# Nanobody recognition of a DnaJ domain protein

The target is the heat shock protein DnaJ domain protein from Pseudobacteroides.

Target sequence: MGNEELNLMLEKLTKLRDQLVKLNEKTGALDRARGMREEILKVGWKGIMEKYHPDVNTQDPAANELFKMYKFVYEDMKKKMMDM

Starting nanobody, numbered sequentially: EVQLQASGGGLVQAGGSLRLSCAASGRTSSNLLMAWFRQAPGKEREFVTAILLIGGTTSYTDSVKGRFTISRDNAKNTVYLEMNSLKPEDTAVYYCATDRNSPSGLLVDSDSYDYWGQGTQVTVSS

Folding the sequences together gives this model.
Amino acid sequence: MGNEELNLMLEKLTKLRDQLVKLNEKTGALDRARGMREEILKVGWKGIMEKYHPDVNTQDPAANELFKMYKFVYEDMKKKMMDM
Amino acid sequence: EVQLQASGGGLVQAGGSLRLSCAASGRTSSNLLMAWFRQAPGKEREFVTAILLIGGTTSYTDSVKGRFTISRDNAKNTVYLEMNSLKPEDTAVYYCATDRNSPSGLLVDSDSYDYWGQGTQVTVSS
């Protein structure tokens, strides 16, 4: 019957849409991590600290969170370089 | 590669409220912040607020704390600025901005942001 096939197709399309949305969110996270690595390589860890360290940014909440994200990325970069 | 469209400005009396919107289109998967700046006639553009697009942490300039609220609707790639208890000194053109991969400097510096929307005028009468 066409109704049952149509319902199954609509369910598959909805699931595919949800998967594409989740992939886009993951891709954005990967792009952001790559961008942070590129910035660290460009200005060095000292350069990141000069912009976002809590002591420099007057305890700006968004700057503080960004610094934590950069610190995480930087520590991951150091770990990979040590394993080489 | 990112286009920003700011809207929602208007004329209101002191004590009134407005909600601004900044819709982002294009490649929006690598920027870290969305920010609002404003520029009053004869003054430099000044930082108002920003939201970190991962985690949602917000920052505000002191003169708007408790009166303005920035928020994000991830499903629509839109950032909002709710402005309450408006004062004549809030009169300005309001701009939204974002970075490409990372702000190139301090979050409060307009030079740190790569993409800018056209402004929307907010006028608060006494």
């Amino acid at each position: 019957m066409g109704n049952e096939e149509l319902n199954l197709m609509l369910e598959k399309l909805t699931k595919l849409r949800d998967q594409l949305v989740k992939l886009n969110e993951k891709t954005g996270a990967l792009d952001r991590a790559r961008g942070m690595r590129e910035e660290i390589l460009k200005v060095g860890w000292k350069g990141i600290m000069e912009k976002y360290h809590p002591d420099v940014n007057t305890q700006d909440p968004a700057a503080n969170e960004l610094f934590k994200m950069y610190k995480f990325v930087y520590e991951d970069m150091k770990k990979k370089m040590m394993d080489m | 590669e990112v286009q920003l469209q700011a809207s929602g400005g208007g004329l209101v009396q002191a004590g009134g409220s407005l909600r601004l919107s900044c819709a982002a289109s294009g490649r929006t998967s690598s920027n870290l912040l969305m920010a609002w700046f404003r520029q009053a006639p004869g003054k430099e553009r000044e930082f108002v607020t920003a939201i970190l697009l991962i985690g949602g942490t917000t920052s505000y300039t002191d003169s708007v704390k408790g009166r303005f609220t920035i928020s994000r609707d991830n499903a629509k790639n839109t950032v909002y600025l709710e402005m309450n208890s408006l004062k004549p000194e809030d009169t300005a053109v309001y701009y939204c901005a974002t970075d490409r991969n990372s702000p190139s400097g301090l979050l409060v510096d307009s030079d740190s942001y790569d993409y800018w929307g056209q402004g929307t005028q907010v006028t608060v009468s006494s």

All structures and binding outcomes here come from computation, and none from experiment.

Round 1. The mutations are L to F at position 32 in CDR1 and L to F at position 53 in CDR2. Predicted affinity falls relative to the starting design, which remains the incumbent. The binder's L32 rests against the target's R32 and M36, while L53 only grazes R32. The variant cannot be placed reliably, so crowding by the larger, rigid rings is only a possibility.

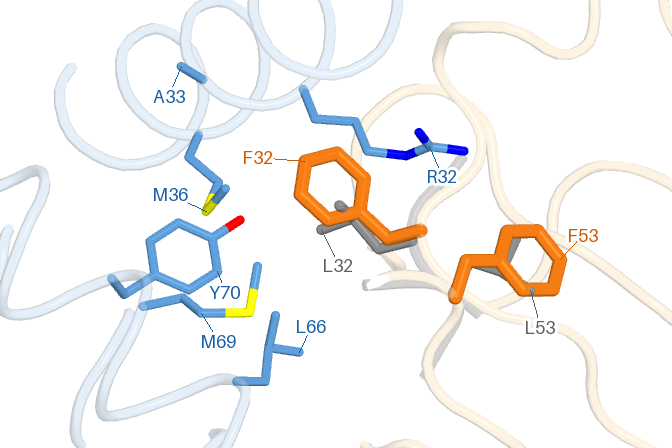
L to F at 32 and 53, overlaid on the earlier pose near target R32 and M36, with old side chains gray, new ones orange and target residues blue. Here and below, any dashes link polar atoms that lie close in one sampled model; the description keeps to bonds found in a majority of the models.

Round 2. Changing S to R at position 29 in CDR1 and S to I at position 59 in CDR2 is expected to hurt. In the incumbent, S29 hydrogen-bonds to the target's D31, and S59 to its D60 and A62 backbone. Isoleucine cannot make such side-chain bonds, a plausible cost, though the variant's position is uncertain.

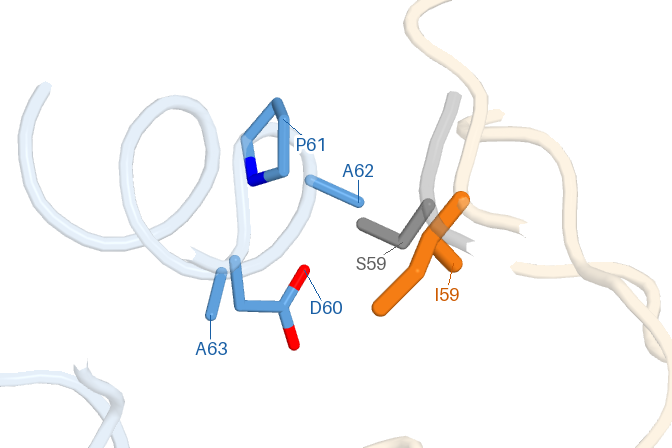
S to I at 59, beside target D60 and A62.

Round 3. CDR1 takes S to P at position 29 and L to F at position 33. Predicted affinity falls sharply. Proline removes the hydroxyl that bonds to target D31 and restricts the backbone, while phenylalanine enlarges a residue that skims target A62 and L66. With no dependable pose, either could be responsible.

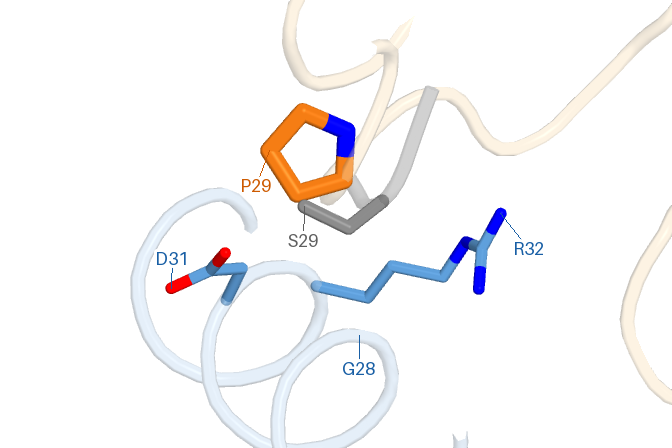
S to P at 29, overlaid on the earlier pose near target D31 and R32.

Round 4. S to G at position 30 and L to P at position 32, both in CDR1, are expected to reduce affinity greatly. S30 only brushes target D31 and R32, but L32 lies against target R32 and M36. No convincing pose emerges; glycine and proline together may reshape the loop.

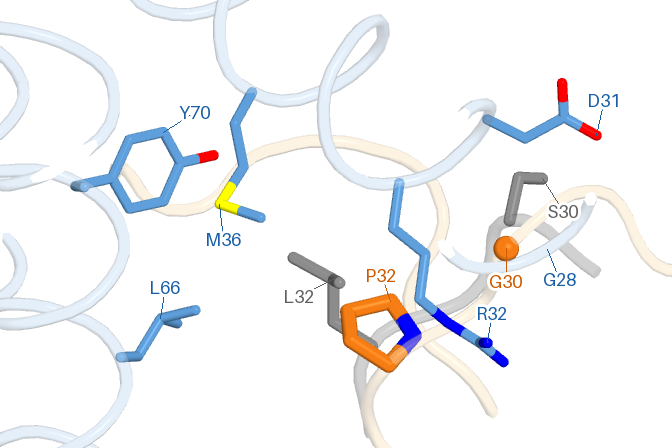
S to G at 30 and L to P at 32, overlaid on the earlier pose near target D31, R32 and M36.

Round 5. With S to F at position 29 and L to Y at position 106 in CDR3, predicted affinity falls. Aromatic rings replace a hydrogen-bond partner of target D31 and a leucine resting on target K51. They may fit these charged surroundings poorly, but their new contacts cannot be established.

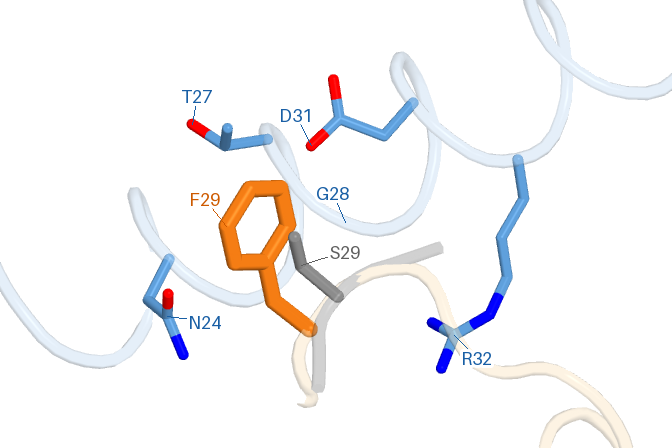
S to F at 29, overlaid on the earlier pose near target G28, D31 and R32.

Round 6. This round pairs S to G at position 30 with T to D at position 57 in CDR2, and is expected to hurt badly. The binder's T57 sits against target P61, A62 and E65. Aspartate would bring a negative charge near E65, which suggests repulsion, although no reliable pose confirms it.

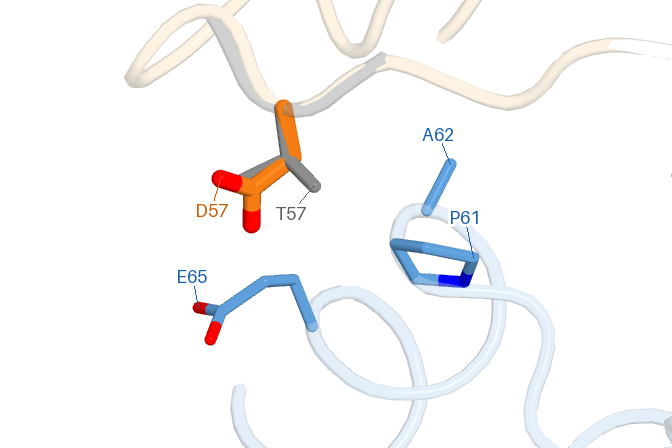
T to D at 57, overlaid on the earlier pose near target P61, A62 and E65.

Round 7. T to A at position 58 in CDR2 and L to R at position 106 are expected to help, and the variant becomes the incumbent. Position 58 grazes target P61 and A62 both before and after. R106 trades leucine's packing on target K51 for light contact with K51 and N57. These contacts do not explain the gain.

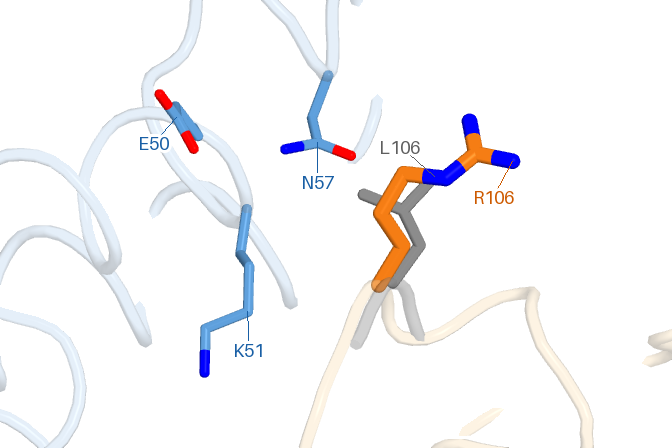
L to R at 106, beside target E50, K51 and N57.

Round 8. The CDR1 mutations are S to G at position 30 and N to I at position 31. Predicted affinity falls, and neither is kept. Position 30 still brushes target D31 and R32, position 31 keeps its backbone hydrogen bond to R32, and the binder's L32 even gains packing on target L66. The cause is not evident from the contacts.

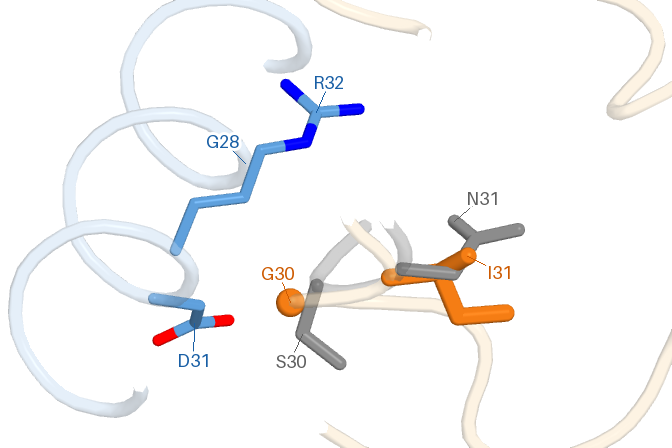
S to G at 30 and N to I at 31, beside target D31 and R32.

Round 9. In CDR3, S to I at position 102 accompanies S to P at position 110. Predicted affinity rises, and both pass into the new incumbent. I102 gives up serine's hydrogen bond to target Y70 and settles against target G35, M36 and E39, where glycine may leave room for a branched hydrocarbon. Position 110 has no lasting target contact as either residue.

The contacts also shift elsewhere. The binder's S29 now lies against target N24, and S30 hydrogen-bonds to target D31 and, through backbone, R32. In exchange, N31 loses its backbone bond to target R32, L32 leaves target M36, and L52 leaves target L66. The packing of I102 is a likely benefit, but proline could contribute by stiffening the loop.

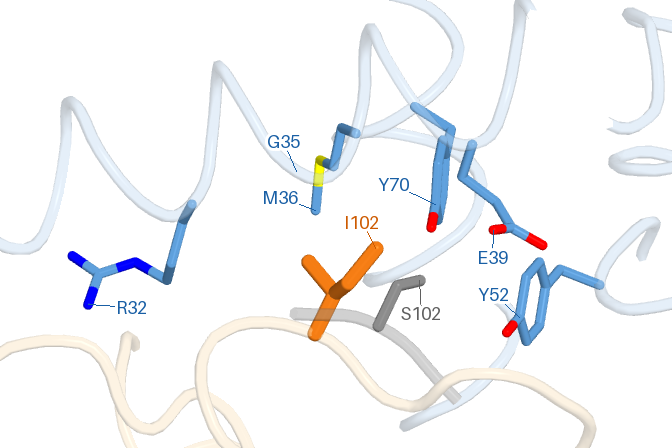
S to I at 102, beside target G35, M36, E39 and Y70.

Round 10. S to G at position 30 with I to S at position 102 is expected to reduce affinity greatly. G30 loses the bonds to target D31 and R32. S102 regains target Y70 and still meets E39, but no longer covers G35 or M36. CDR1 recovers older contacts through N31 and L32 while S29 loses its hold on target N24 and R32, suggesting that the two loops settle together.

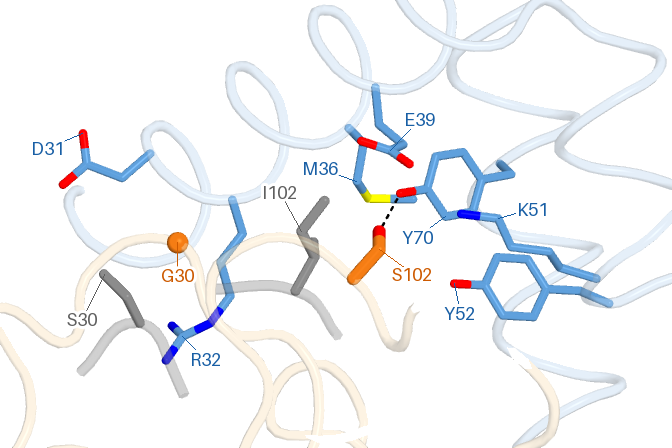
S to G at 30 and I to S at 102, near target D31, M36, E39 and Y70.

Round 11. The mutations are I to E at position 54 in CDR2 and I to P at position 102. Predicted affinity falls steeply. E54 replaces packing on target R32 with a salt bridge, and P102 meets target G35, E39 and Y70 but misses M36. CDR1 loses contacts with target N24, R32 and M69. The salt bridge apparently does not repay what is lost.

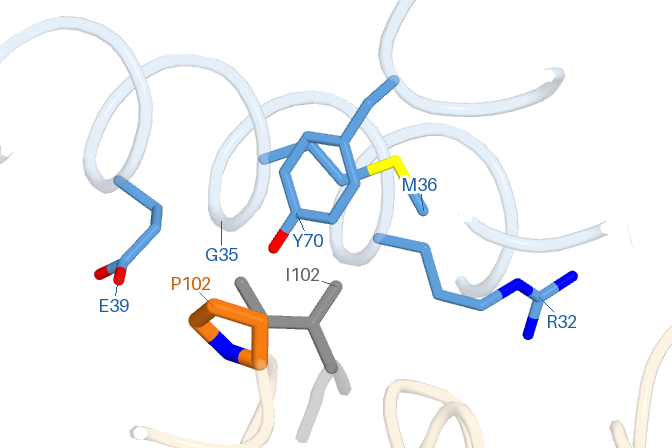
I to P at 102, beside target G35, M36, E39 and Y70.

Round 12. CDR3 receives S to P at position 104 and G to L at position 105, which are expected to hurt severely. The incumbent's S104 and G105 make backbone hydrogen bonds to target K51 and Y52, respectively. The variant has no trustworthy pose. Proline lacks an amide hydrogen and leucine restricts angles open to glycine, so either might disturb these bonds.

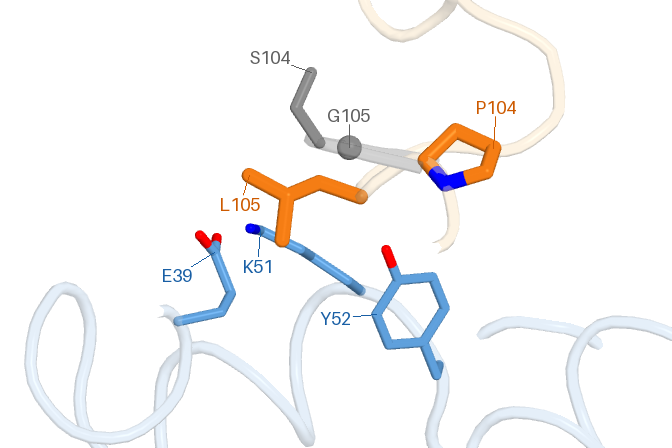
S to P at 104 and G to L at 105, overlaid on the earlier pose near target K51 and Y52.

Round 13. With G to R at position 105 and R to D at position 106, predicted affinity falls far. In this incumbent, G105 bonds to target Y52, while R106 hydrogen-bonds to the target's E50 backbone and lies along K51. Arginine may not fit at 105, and aspartate cannot donate the bond at 106, though the variant's placement is unresolved.

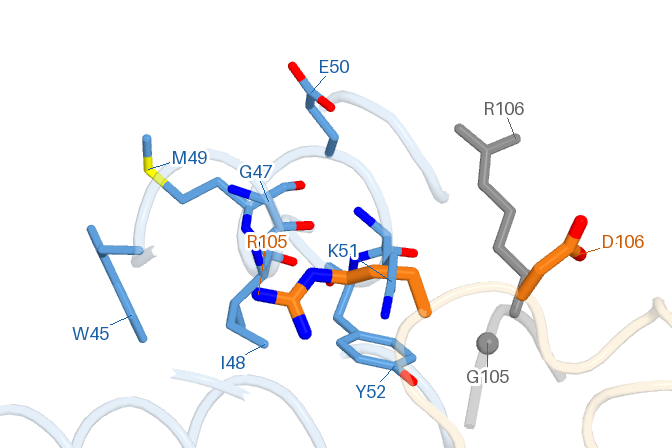
G to R at 105 and R to D at 106, overlaid on the earlier pose near target E50, K51 and Y52.

Round 14. T to D at position 57 and N to L at position 101 in CDR3 are expected to reduce affinity substantially. T57 rests on target P61 and E65. N101 hydrogen-bonds to both side chain and backbone of target D31 and lies against D31 and R32. Leucine has a similar size but no polar group. No firm pose is found, and lost bonds or repulsion from E65 could each account for the result.

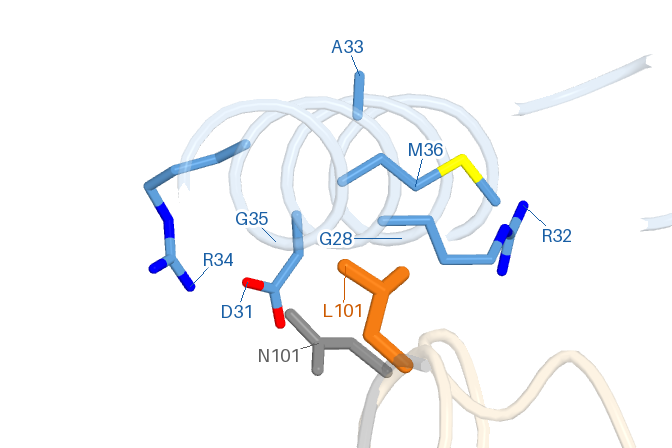
N to L at 101, overlaid on the earlier pose near target D31 and R32.

Round 15. S to T at position 29 and S to Y at position 30 are expected to hurt considerably. S29 hydrogen-bonds to target N24 and, through backbone, R32, whereas T29 only skims them. Y30 keeps a bond to target D31 and adds packing on G28, but loses the backbone bond to R32. The binder's N101 also stops packing on D31. Small size appears to matter here as well as the hydroxyl.

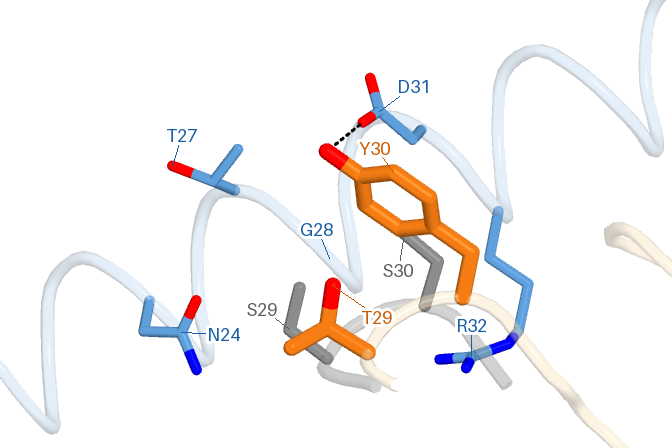
S to T at 29 and S to Y at 30, beside target N24, G28, D31 and R32.

Round 16. L to V at position 52 in CDR2 and S to T at position 104 are expected to enhance affinity, and both join the incumbent. V52 stays against target A62 and E65 but releases M69. T104 loses the backbone bond to target K51 and only brushes K51 and E39. Meanwhile, the binder's L32 and L33 gain packing on target L66. The shorter valine may let them approach, though neither mutation is tested alone.

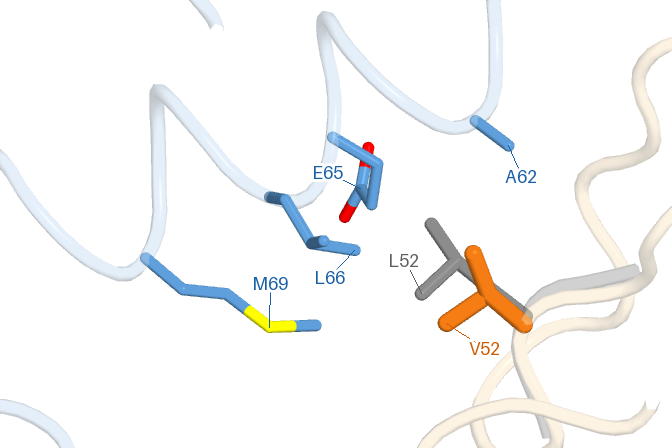
L to V at 52, beside target A62, E65, L66 and M69.

Round 17. The mutations are I to P at position 102 and L to G at position 107, both in CDR3. Predicted affinity falls sharply. P102 retains target E39 but loses G35 and M36, and G107 gives up leucine's packing on target Y52 and A62. The binder's L32 moves from target M69 to M36 and V52 gains target L66, but S30 loses its bonds to target D31 and R32. Reduced nonpolar coverage probably contributes.

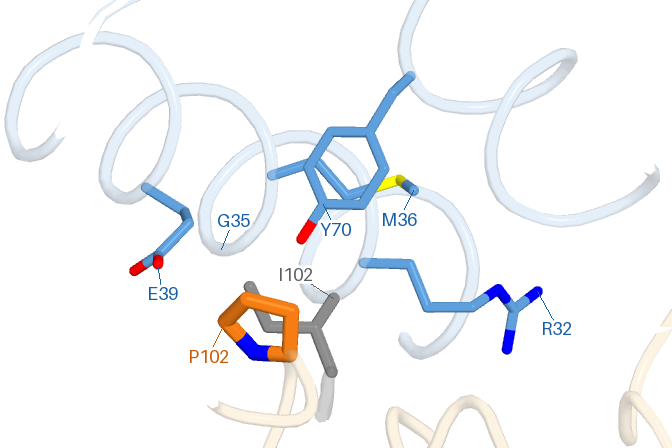
I to P at 102, beside target G35, M36 and E39.

The best design is the incumbent from round 16, carrying V52, A58, I102, T104, R106 and P110. Its predicted affinity is far above that of the start, with moderate confidence in the modelled interface.

Final sequence: EVQLQASGGGLVQAGGSLRLSCAASGRTSSNLLMAWFRQAPGKEREFVTAIVLIGGTASYTDSVKGRFTISRDNAKNTVYLEMNSLKPEDTAVYYCATDRNIPTGRLVDPDSYDYWGQGTQVTVSS

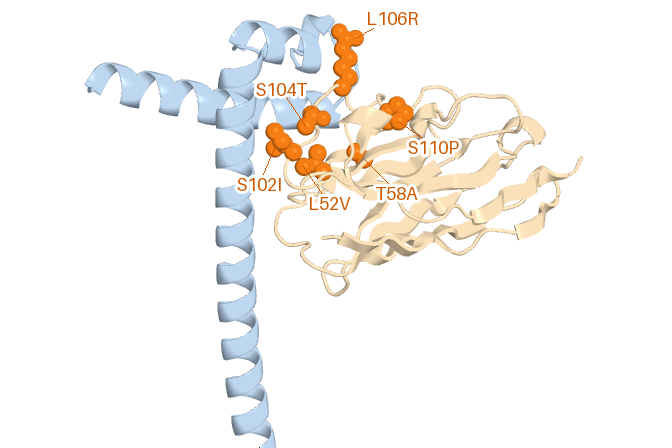
The final complex, with the target pale blue, the binder pale orange and side chains that differ from the start as orange spheres.

The predictions favor compact polar residues around the target's D31 and R32: serines at binder positions 29 and 30 and asparagine at 101, with the binder's R100 adding a salt bridge to D31. They also favor keeping S59 beside target D60 and A62, and G105 and R106 for their hydrogen bonds to target Y52 and the E50 backbone.

For packing, they favor aliphatic binder side chains: I102 on target G35, M36 and E39, L32 and L33 on L66, V52 on A62 and E65, and L107 on Y52 and A62. The binder's P103 and T57 add contacts with target L66 and P61, respectively.

They weigh against aromatic rings or proline at the CDR1 positions tried, glycine at 30, acids at 54, 57 or 106, proline at 102, bulk at 105 and loss of the side chain at 107. Every mutation is tried in a pair, so each preference remains an inference.